The target is an NFACT RNA-binding domain-containing protein from a viral metagenome, possibly just one domain of it: MKTEIFIFNNIEYIIYIGQNKNENWDIIDAAEKTDIWFHIENMVSCHVVLKNTNNVKLRDIPRQVIKRCAYLCKINSSMIVKSMPKCDVIYAPISEVVKTDIVGQVSVTNYKKVST

The starting design is a 70-residue minibinder: GEQLVDGGDGFPMNPPWAESEEDLVEQFRAAIRWSERRLAQVTDPSQRRTIRRYIRQLRAAKRRAERRLQ

Computed backbone of the complex, before any changes:
């Protein structure tokens, strides 16, 4: 599991990155409901979780922080994904993410999208 | 809309098995096949457009990797 720190407007944002199917579920299990989950739309991808320690609403998280997490999602996925000029990344609060019966797989219904 | 998301080992995260350019070409082939299967399952027009874009990008990247092997 990787931990990245991104500083924006003098605020330190802590970002967790799963590097295999077990870690991808572990970072979800350890997350708080208001933490933000990221994944590449319709592509195999690592899972990324942004810690939302101040419990701000998703729409109030700075766009630059969202873009950083989406970028980290892309570059920490496979070499295959990194070679793609453009990926769409979906994101939602952990409360919207539900595990399935397949390890590392989740289901999400209410999500936002950003390109990276 | 609901999206099923495979978050791990559908095709390998880089690495454990993408150790060479030959392995990379095989990974591109696998990703293209996976994306083609995904396209057959997905009905939402917007998601289908995204998957088709991915397939085009993957095919271009595979061709670049193949050229580096020559």
């Amino acid at each position: 599991m990787k931990t990245e720190i991104f500083i924006f407007n003098n605020i330190e944002y802590i970002i967790y990155i799963g590097q295999n199917k077990n870690e991808n579920w572990d970072i979800i299990d350890a997350a708080e409901k208001t933490d933000i989950w990221f994944h590449i739309e319709n592509m195999v991808s690592c899972h990324v979780v942004l810690k939302n320690t101040n419990n701000v609403k998703l729409r109030d998280i700075p766009r630059q922080v969202i873009k950083r997490c989406a970028y980290l999602c892309k570059i920490n996925s496979s070499m295959i994904v990194k070679s793609m000029p453009k990926c769409d990344v979906i994101y939602a609060p952990i409360s919207e993410v539900v595990k399935t019966d397949i390890v590392g797989q989740v289901s999400v219904t209410n999500y936002k999208k950003v390109s990276t | 809309g609901e999206q099923l998301v495979d978050g791990g080992d559908g095709f390998p995260m880089n690495p454990p098995w993408a150790e060479s350019e030959e392995d990379l070409v095989e990974q591109f082939r696998a990703a293209i096949r996976w994306s083609e299967r995904r396209l057959a399952q997905v009905t939402d027009p917007s998601q289908r457009r995204t998957i088709r874009r991915y397939i085009r990008q993957l095919r271009a990247a595979k061709r670049r990797a193949e050229r580096r092997l020559q």

The binder lays a short strand against target Val106 and Val108. Its two helices and a loop cover a neighbouring surface, where the greasy Met43, Val44, Ile80 and Met84 lie beside the polar Glu41, Asn42 and Asp88. Every structure and outcome here is computed, and none has been confirmed by experiment.

The first step changes binder aspartate 6, a strand residue that grazes target His39, Gln105 and their neighbours, to threonine. The variant is neither a better nor a poorer predicted binder. Thr6 makes backbone hydrogen bonds to target His39 and Ser45 and packs on Gln105, but the starting design remains the running best.

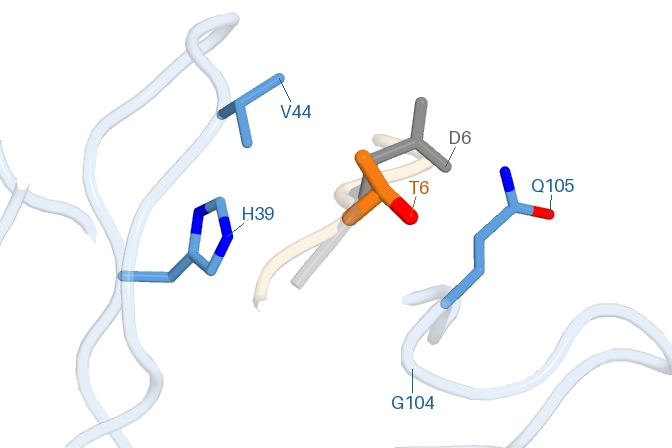
Aspartate 6 to threonine near target His39, Val44, Gly104 and Gln105, with the old side chain gray, the new one orange and target residues blue. Throughout, dashed lines are the polar contacts of just the one model drawn; only those that persist from model to model count as bonds in the text.

Next, binder asparagine 14, in the loop and only brushing target Ser78, goes to phenylalanine. This is a better predicted binder and becomes the running best. Phe14 packs on target Val44 and Ser78, probably covering greasy surface that a small amide cannot. Binder Thr50 loses its hydrogen bond to target Asp88, at no obvious cost.

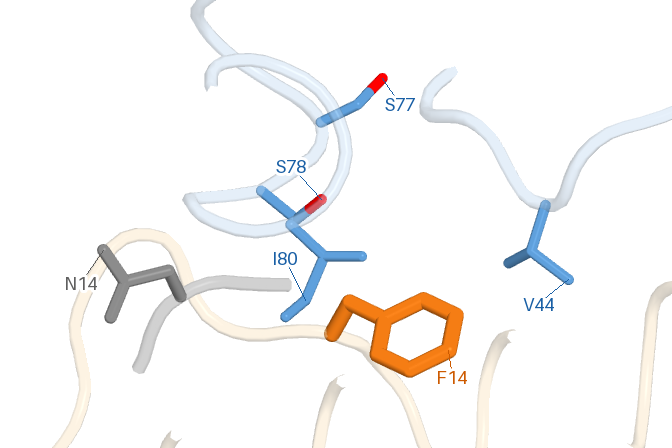
Asparagine 14 to phenylalanine near target Val44, Ser77, Ser78 and Ile80, with the old binder laid onto the new pose.

In the binder's second helix, arginine 64, which just reaches target Ser83, changes to tyrosine. The result is a poorer predicted binder. Tyr64 finds no lasting partner, and with contacts actually gained elsewhere, the interface offers no clear explanation.

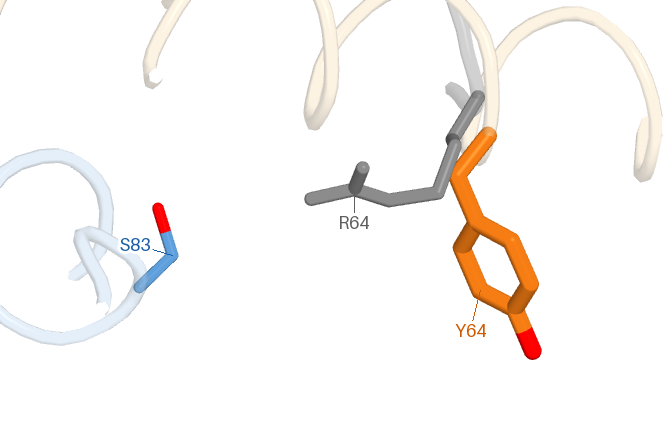
Arginine 64 to tyrosine beside target Ser83.

The following step takes binder glutamine 57 to tryptophan. From the same helix, the glutamine lies on target Met84 and Pro85 and hydrogen bonds to the Lys86 backbone. The variant is a far poorer predicted binder, and its placement is unreliable. A rigid indole may be too bulky for a spot that suits a slim polar side chain.

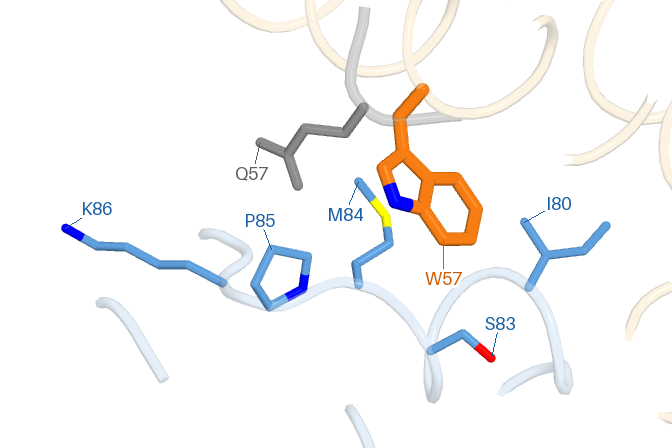
Glutamine 57 to tryptophan near target Met84, Pro85 and Lys86.

Two binder mutations come together, alanine 18 to leucine and phenylalanine 28 to histidine. The loop alanine skims target Met79, while the phenylalanine, in the first helix, rests on Ile80 and Ser83. The pair makes a poorer predicted binder. Leu18 now packs on Met79, but His28 keeps only Ile80. A smaller, more polar ring could be a worse cover for this patch, though neither mutation is tested alone.

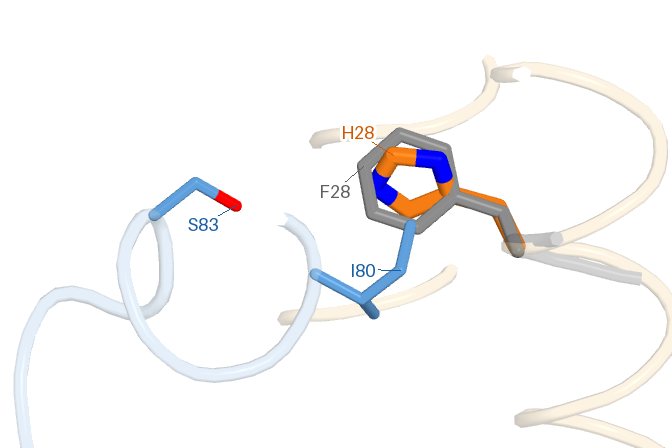
Phenylalanine 28 to histidine beside target Ile80 and Ser83.

Binder aspartate 6 to tyrosine is then paired with glutamine 27 to methionine. In the running best, Asp6 hydrogen bonds to target His39 and His47 and pairs its backbone with Gln105, and Gln27, in the first helix, leans on Ile80. This is a much poorer predicted binder, with no trustworthy pose. Since threonine is tolerated at 6, tyrosine's bulk is a likelier problem than the lost charge, but the methionine could also be responsible.

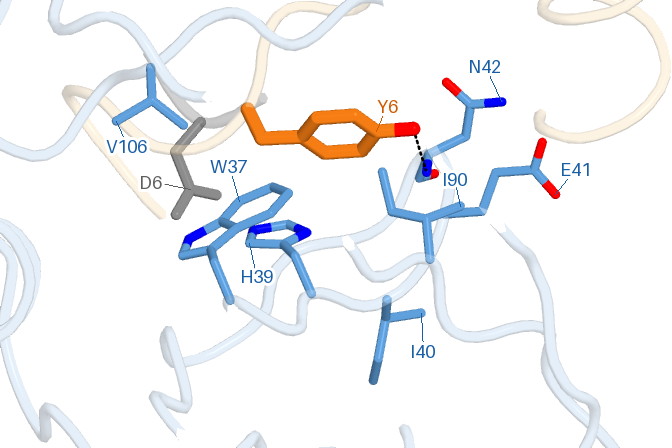
Aspartate 6 to tyrosine, with target Trp37, His39, Glu41 and Val106 among the residues drawn.

Binder glutamine 3 changes to lysine. This strand residue packs on target Glu41 and Ile90, hydrogen bonds to the Asn42 backbone and pairs with Val108. A poorer predicted binder results. Lys3 keeps the packing and pairing, reaches Tyr111 and forms a salt bridge with Glu41, but gives up the Asn42 bond. Binder Gln47 also loses its bond to Asn42, and Val5 its packing on target Val106. The new salt bridge apparently does not repay these losses.

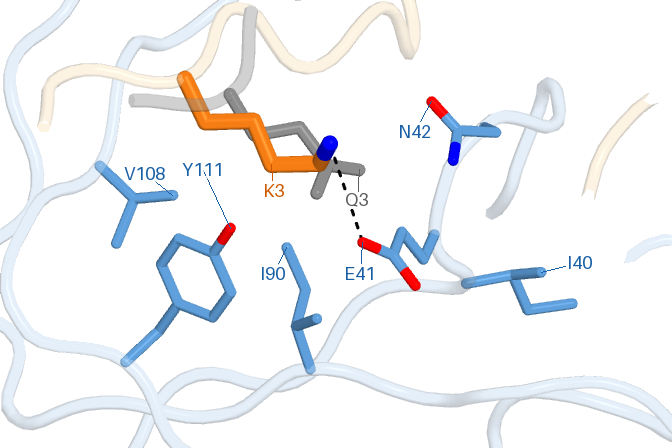
Glutamine 3 to lysine near target Glu41, Asn42, Ile90, Val108 and Tyr111.

Another step combines binder glycine 7 to serine with serine 35 to aspartate. The glycine, just past the strand, lightly touches target Lys21, Val103 and Gln105, and the serine, in the first helix, grazes Met43. Together they give a far poorer predicted binder whose position is uncertain. The loop may need glycine's flexibility, or a charge may sit badly beside Met43; the two cannot be separated.

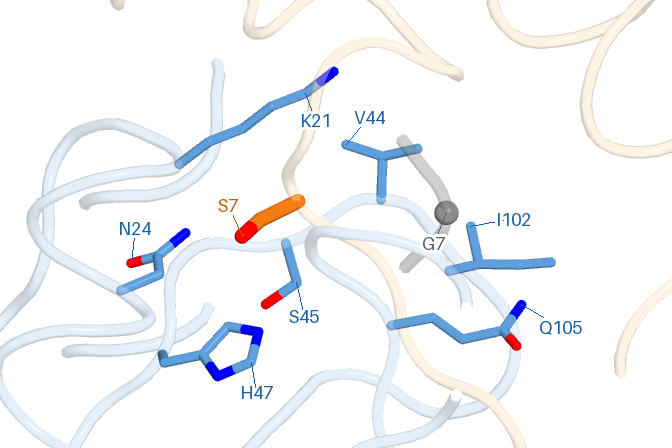
Glycine 7 to serine near target Lys21, Asn24 and Gln105, with the variant laid onto the earlier design's pose.

At the binder's N-terminus, glycine 1, whose backbone hydrogen bonds to target Tyr111, becomes tyrosine. Predicted binding is essentially unchanged, and the running best stays. Tyr1 only skims target Val108, Thr109 and Tyr111, so the ring probably buries little, and contacts gained and lost elsewhere may cancel.

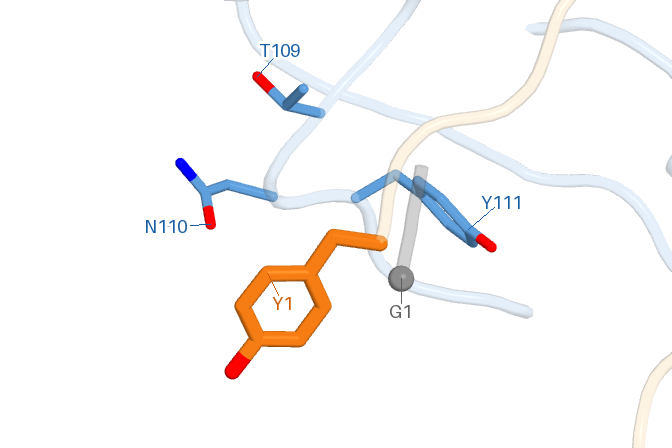
Glycine 1 to tyrosine near target Thr109, Asn110 and Tyr111.

Each binder helix then takes a mutation, tryptophan 34 to tyrosine and leucine 58 to histidine. Trp34 lies on target Asn42, Met43 and Val44, and Leu58 on Met84. The double mutant is a better predicted binder and takes over as the running best. Tyr34 retains Met43 and Val44, while His58 packs on Ile80 and Met84 and hydrogen bonds to the Ile80 backbone, which a leucine side chain cannot do. Binder Pro16, Ala31 and Thr50 gain contacts with target Lys82, Ile80 and Glu41 respectively, as Phe11 and Gln27 lose theirs with Val44 and Ile80. The interface seems to resettle, and neither mutation can take the credit alone.

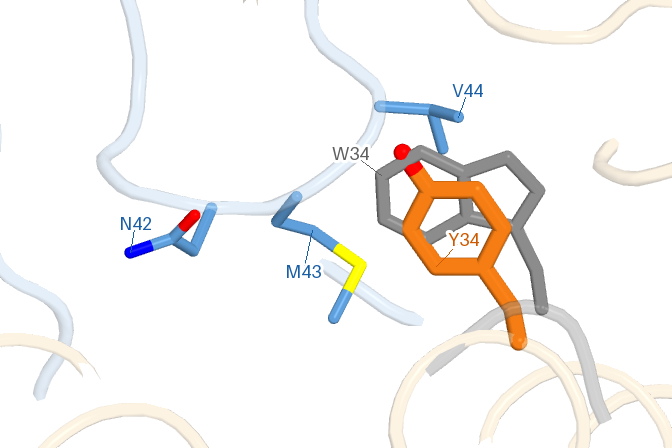
Tryptophan 34 to tyrosine beside target Asn42, Met43 and Val44.

Binder glutamate 2 to methionine comes with phenylalanine 14 to tyrosine. Glu2 hydrogen bonds to target Ser107, and Phe14 now sits on Val44 and Ile80. The outcome is a much poorer predicted binder. Met2 packs on Ser107 and Thr109 without the hydrogen bond. Tyr14 moves to target Gln19, Asn20 and Asn24, and binder Pro15 loses its backbone bond to target Met79. The displaced loop is a plausible cause, though this step cannot isolate it.

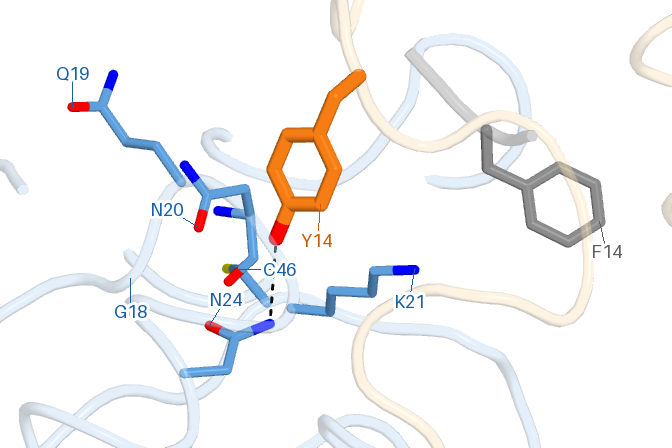
Phenylalanine 14 to tyrosine near target Gln19, Asn20 and Asn24, with the old binder laid onto the new pose.

Binder glutamate 2, with its bond to target Ser107, next changes to arginine. That makes a poorer predicted binder. Arg2 keeps the hydrogen bond and adds packing on Thr109, so the contacts do not account for the drop.

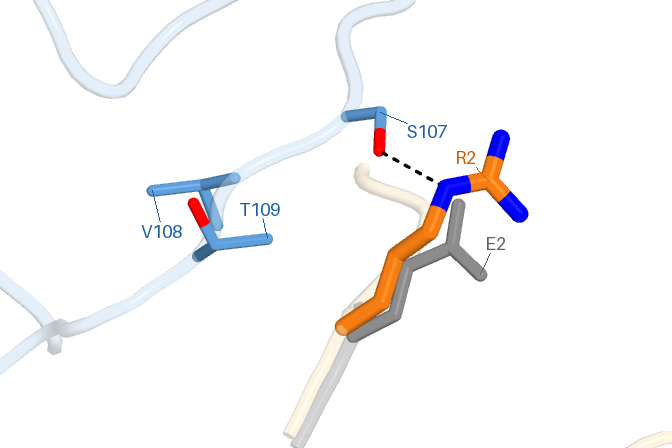
Glutamate 2 to arginine near target Ser107, Val108 and Thr109.

In the binder's loop, proline 15, backbone-bonded to target Met79, goes to aspartate. The variant is a far poorer predicted binder. Asp15 holds no stable contact, and its neighbour Phe14 comes off target Ile80. Proline's ring probably holds the loop in a shape that presents both residues to the target.

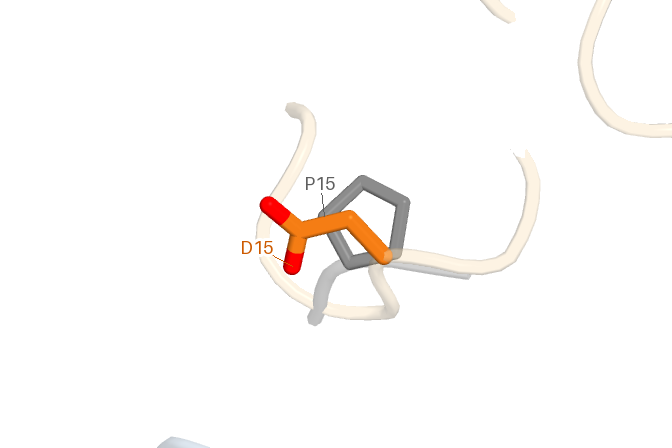
Proline 15 to aspartate, with the old binder laid onto the new pose and no target residue near enough to draw.

Binder threonine 50, in the second helix, packs on and hydrogen bonds to target Glu41, and this step changes it to alanine. A much poorer predicted binder emerges, without a dependable pose. Losing the hydroxyl may leave the target's carboxylate short of a partner.

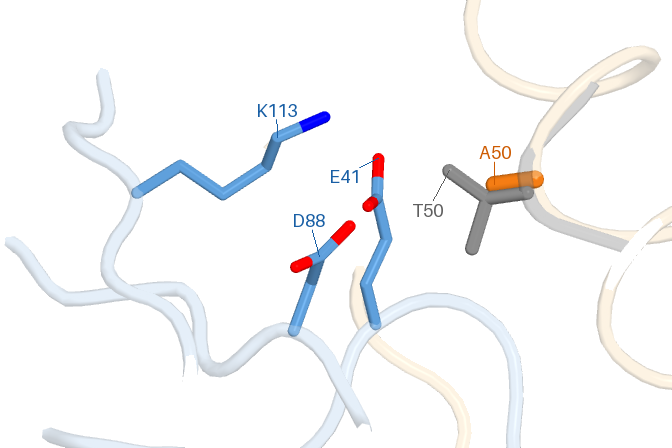
Threonine 50 to alanine near target Glu41, Asp88 and Lys113, with the variant laid onto the earlier design's pose.

Further along that helix, binder alanine 61, which has no consistent contact with the target, goes to leucine. This is a far better predicted binder and the new running best. Leu61 packs on target Ser83, and binder Leu4 picks up target Gln105. The longer side chain likely fills a gap that alanine cannot span, extending the helix's contact surface.

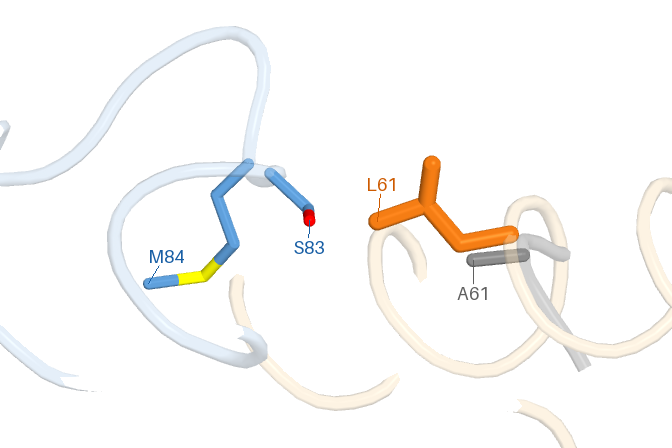
Alanine 61 to leucine beside target Ser83 and Met84.

Binder isoleucine 51, which rests on target Asn42 from the same helix, becomes phenylalanine. It proves a much poorer predicted binder. Phe51 still packs on Asn42, but binder Arg38 loses its hydrogen bond to that residue, and Gly1 and Leu4 lose their contacts with target Tyr111 and Gln105. Despite some gains elsewhere, the ring appears to crowd the polar contacts around Asn42.

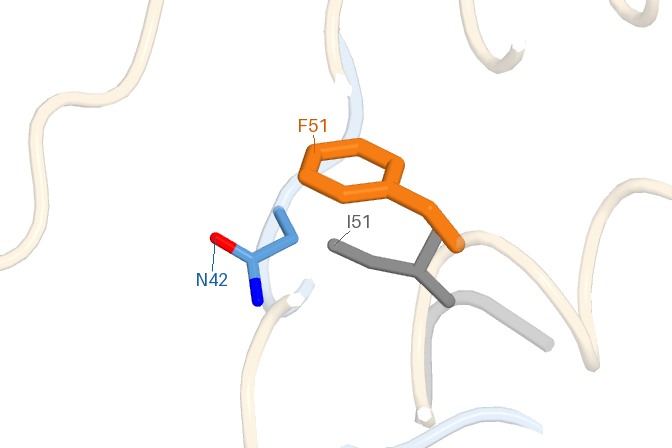
Isoleucine 51 to phenylalanine beside target Asn42.

Binder glutamate 2 to arginine returns, now in a running best where the glutamate both bonds to and packs on target Ser107. This time the variant is an equally good predicted binder, and it is not kept. Arg2 retains the hydrogen bond alone. Its effect seems to depend on the surrounding design, but in neither case does it help.

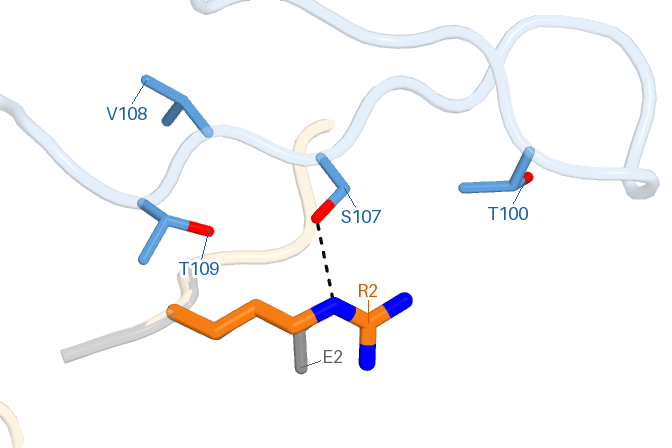
Glutamate 2 to arginine near target Thr100, Ser107, Val108 and Thr109.

Binder phenylalanine 14, on target Val44 and Ile80, changes to tyrosine by itself. The variant is a far poorer predicted binder. Tyr14 has no settled contact, binder Pro15 again loses target Met79, and binder Phe28 and Leu4 lose Ser83 and Gln105. The hydroxyl alone is enough, so it may also explain the earlier result with Met2. With asparagine also inferior here, the site probably prefers a wholly nonpolar ring.

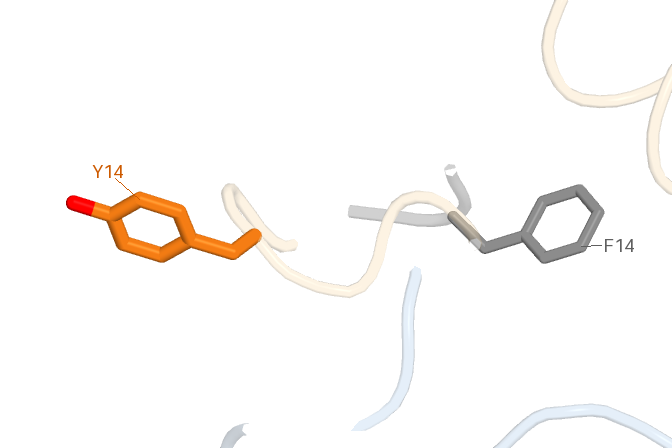
Phenylalanine 14 to tyrosine, with the old binder laid onto the new pose and no target residue near enough to draw.

The best design overall carries Phe14, Tyr34, His58 and Leu61. It is a far better predicted binder than the start, with a confidently modelled interface: GEQLVDGGDGFPMFPPWAESEEDLVEQFRAAIRYSERRLAQVTDPSQRRTIRRYIRQHRALKRRAERRLQ

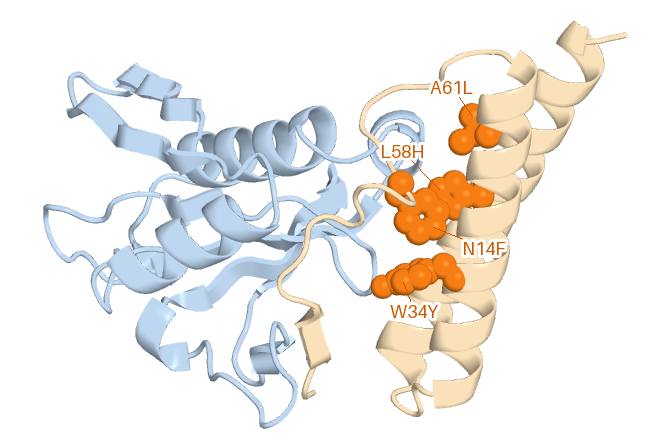
The whole final complex, with the target pale blue, the binder pale orange and side chains that differ from the start as orange spheres.

Against this target, the predictions favor a binder strand whose Gln3, Val5 and following Gly7 pair with the backbone of target Val108, Val106 and Gly104. Over the greasy surface they favor Phe14 on target Val44 and Ile80, supported by Pro15, with Phe28 on Ile80 and leucine at 61 reaching Ser83. Binder Tyr34 and His58 are favored as a pair, covering target Met43, Val44, Ile80 and Met84. Binder Tyr54, never varied, joins that packing to hydrogen bonds with the target backbone.

The polar side appears to want modest side chains that can hydrogen bond: binder Gln3 at the target Asn42 backbone, Thr50 at Glu41 and Asp88, and Gln57 at the Lys86 backbone. Binder Arg38 and Gln47 on target Asn42, and Arg53 on Asp88, complete the network, though they too are untested. In the binder, the predictions argue against large rings at 51 and 57, tyrosine at 14 or 64, aspartate at 15, lysine at 3 and the loss of the hydroxyl at 50, and they find nothing to gain from the substitutions tried at 1, 2 and 6.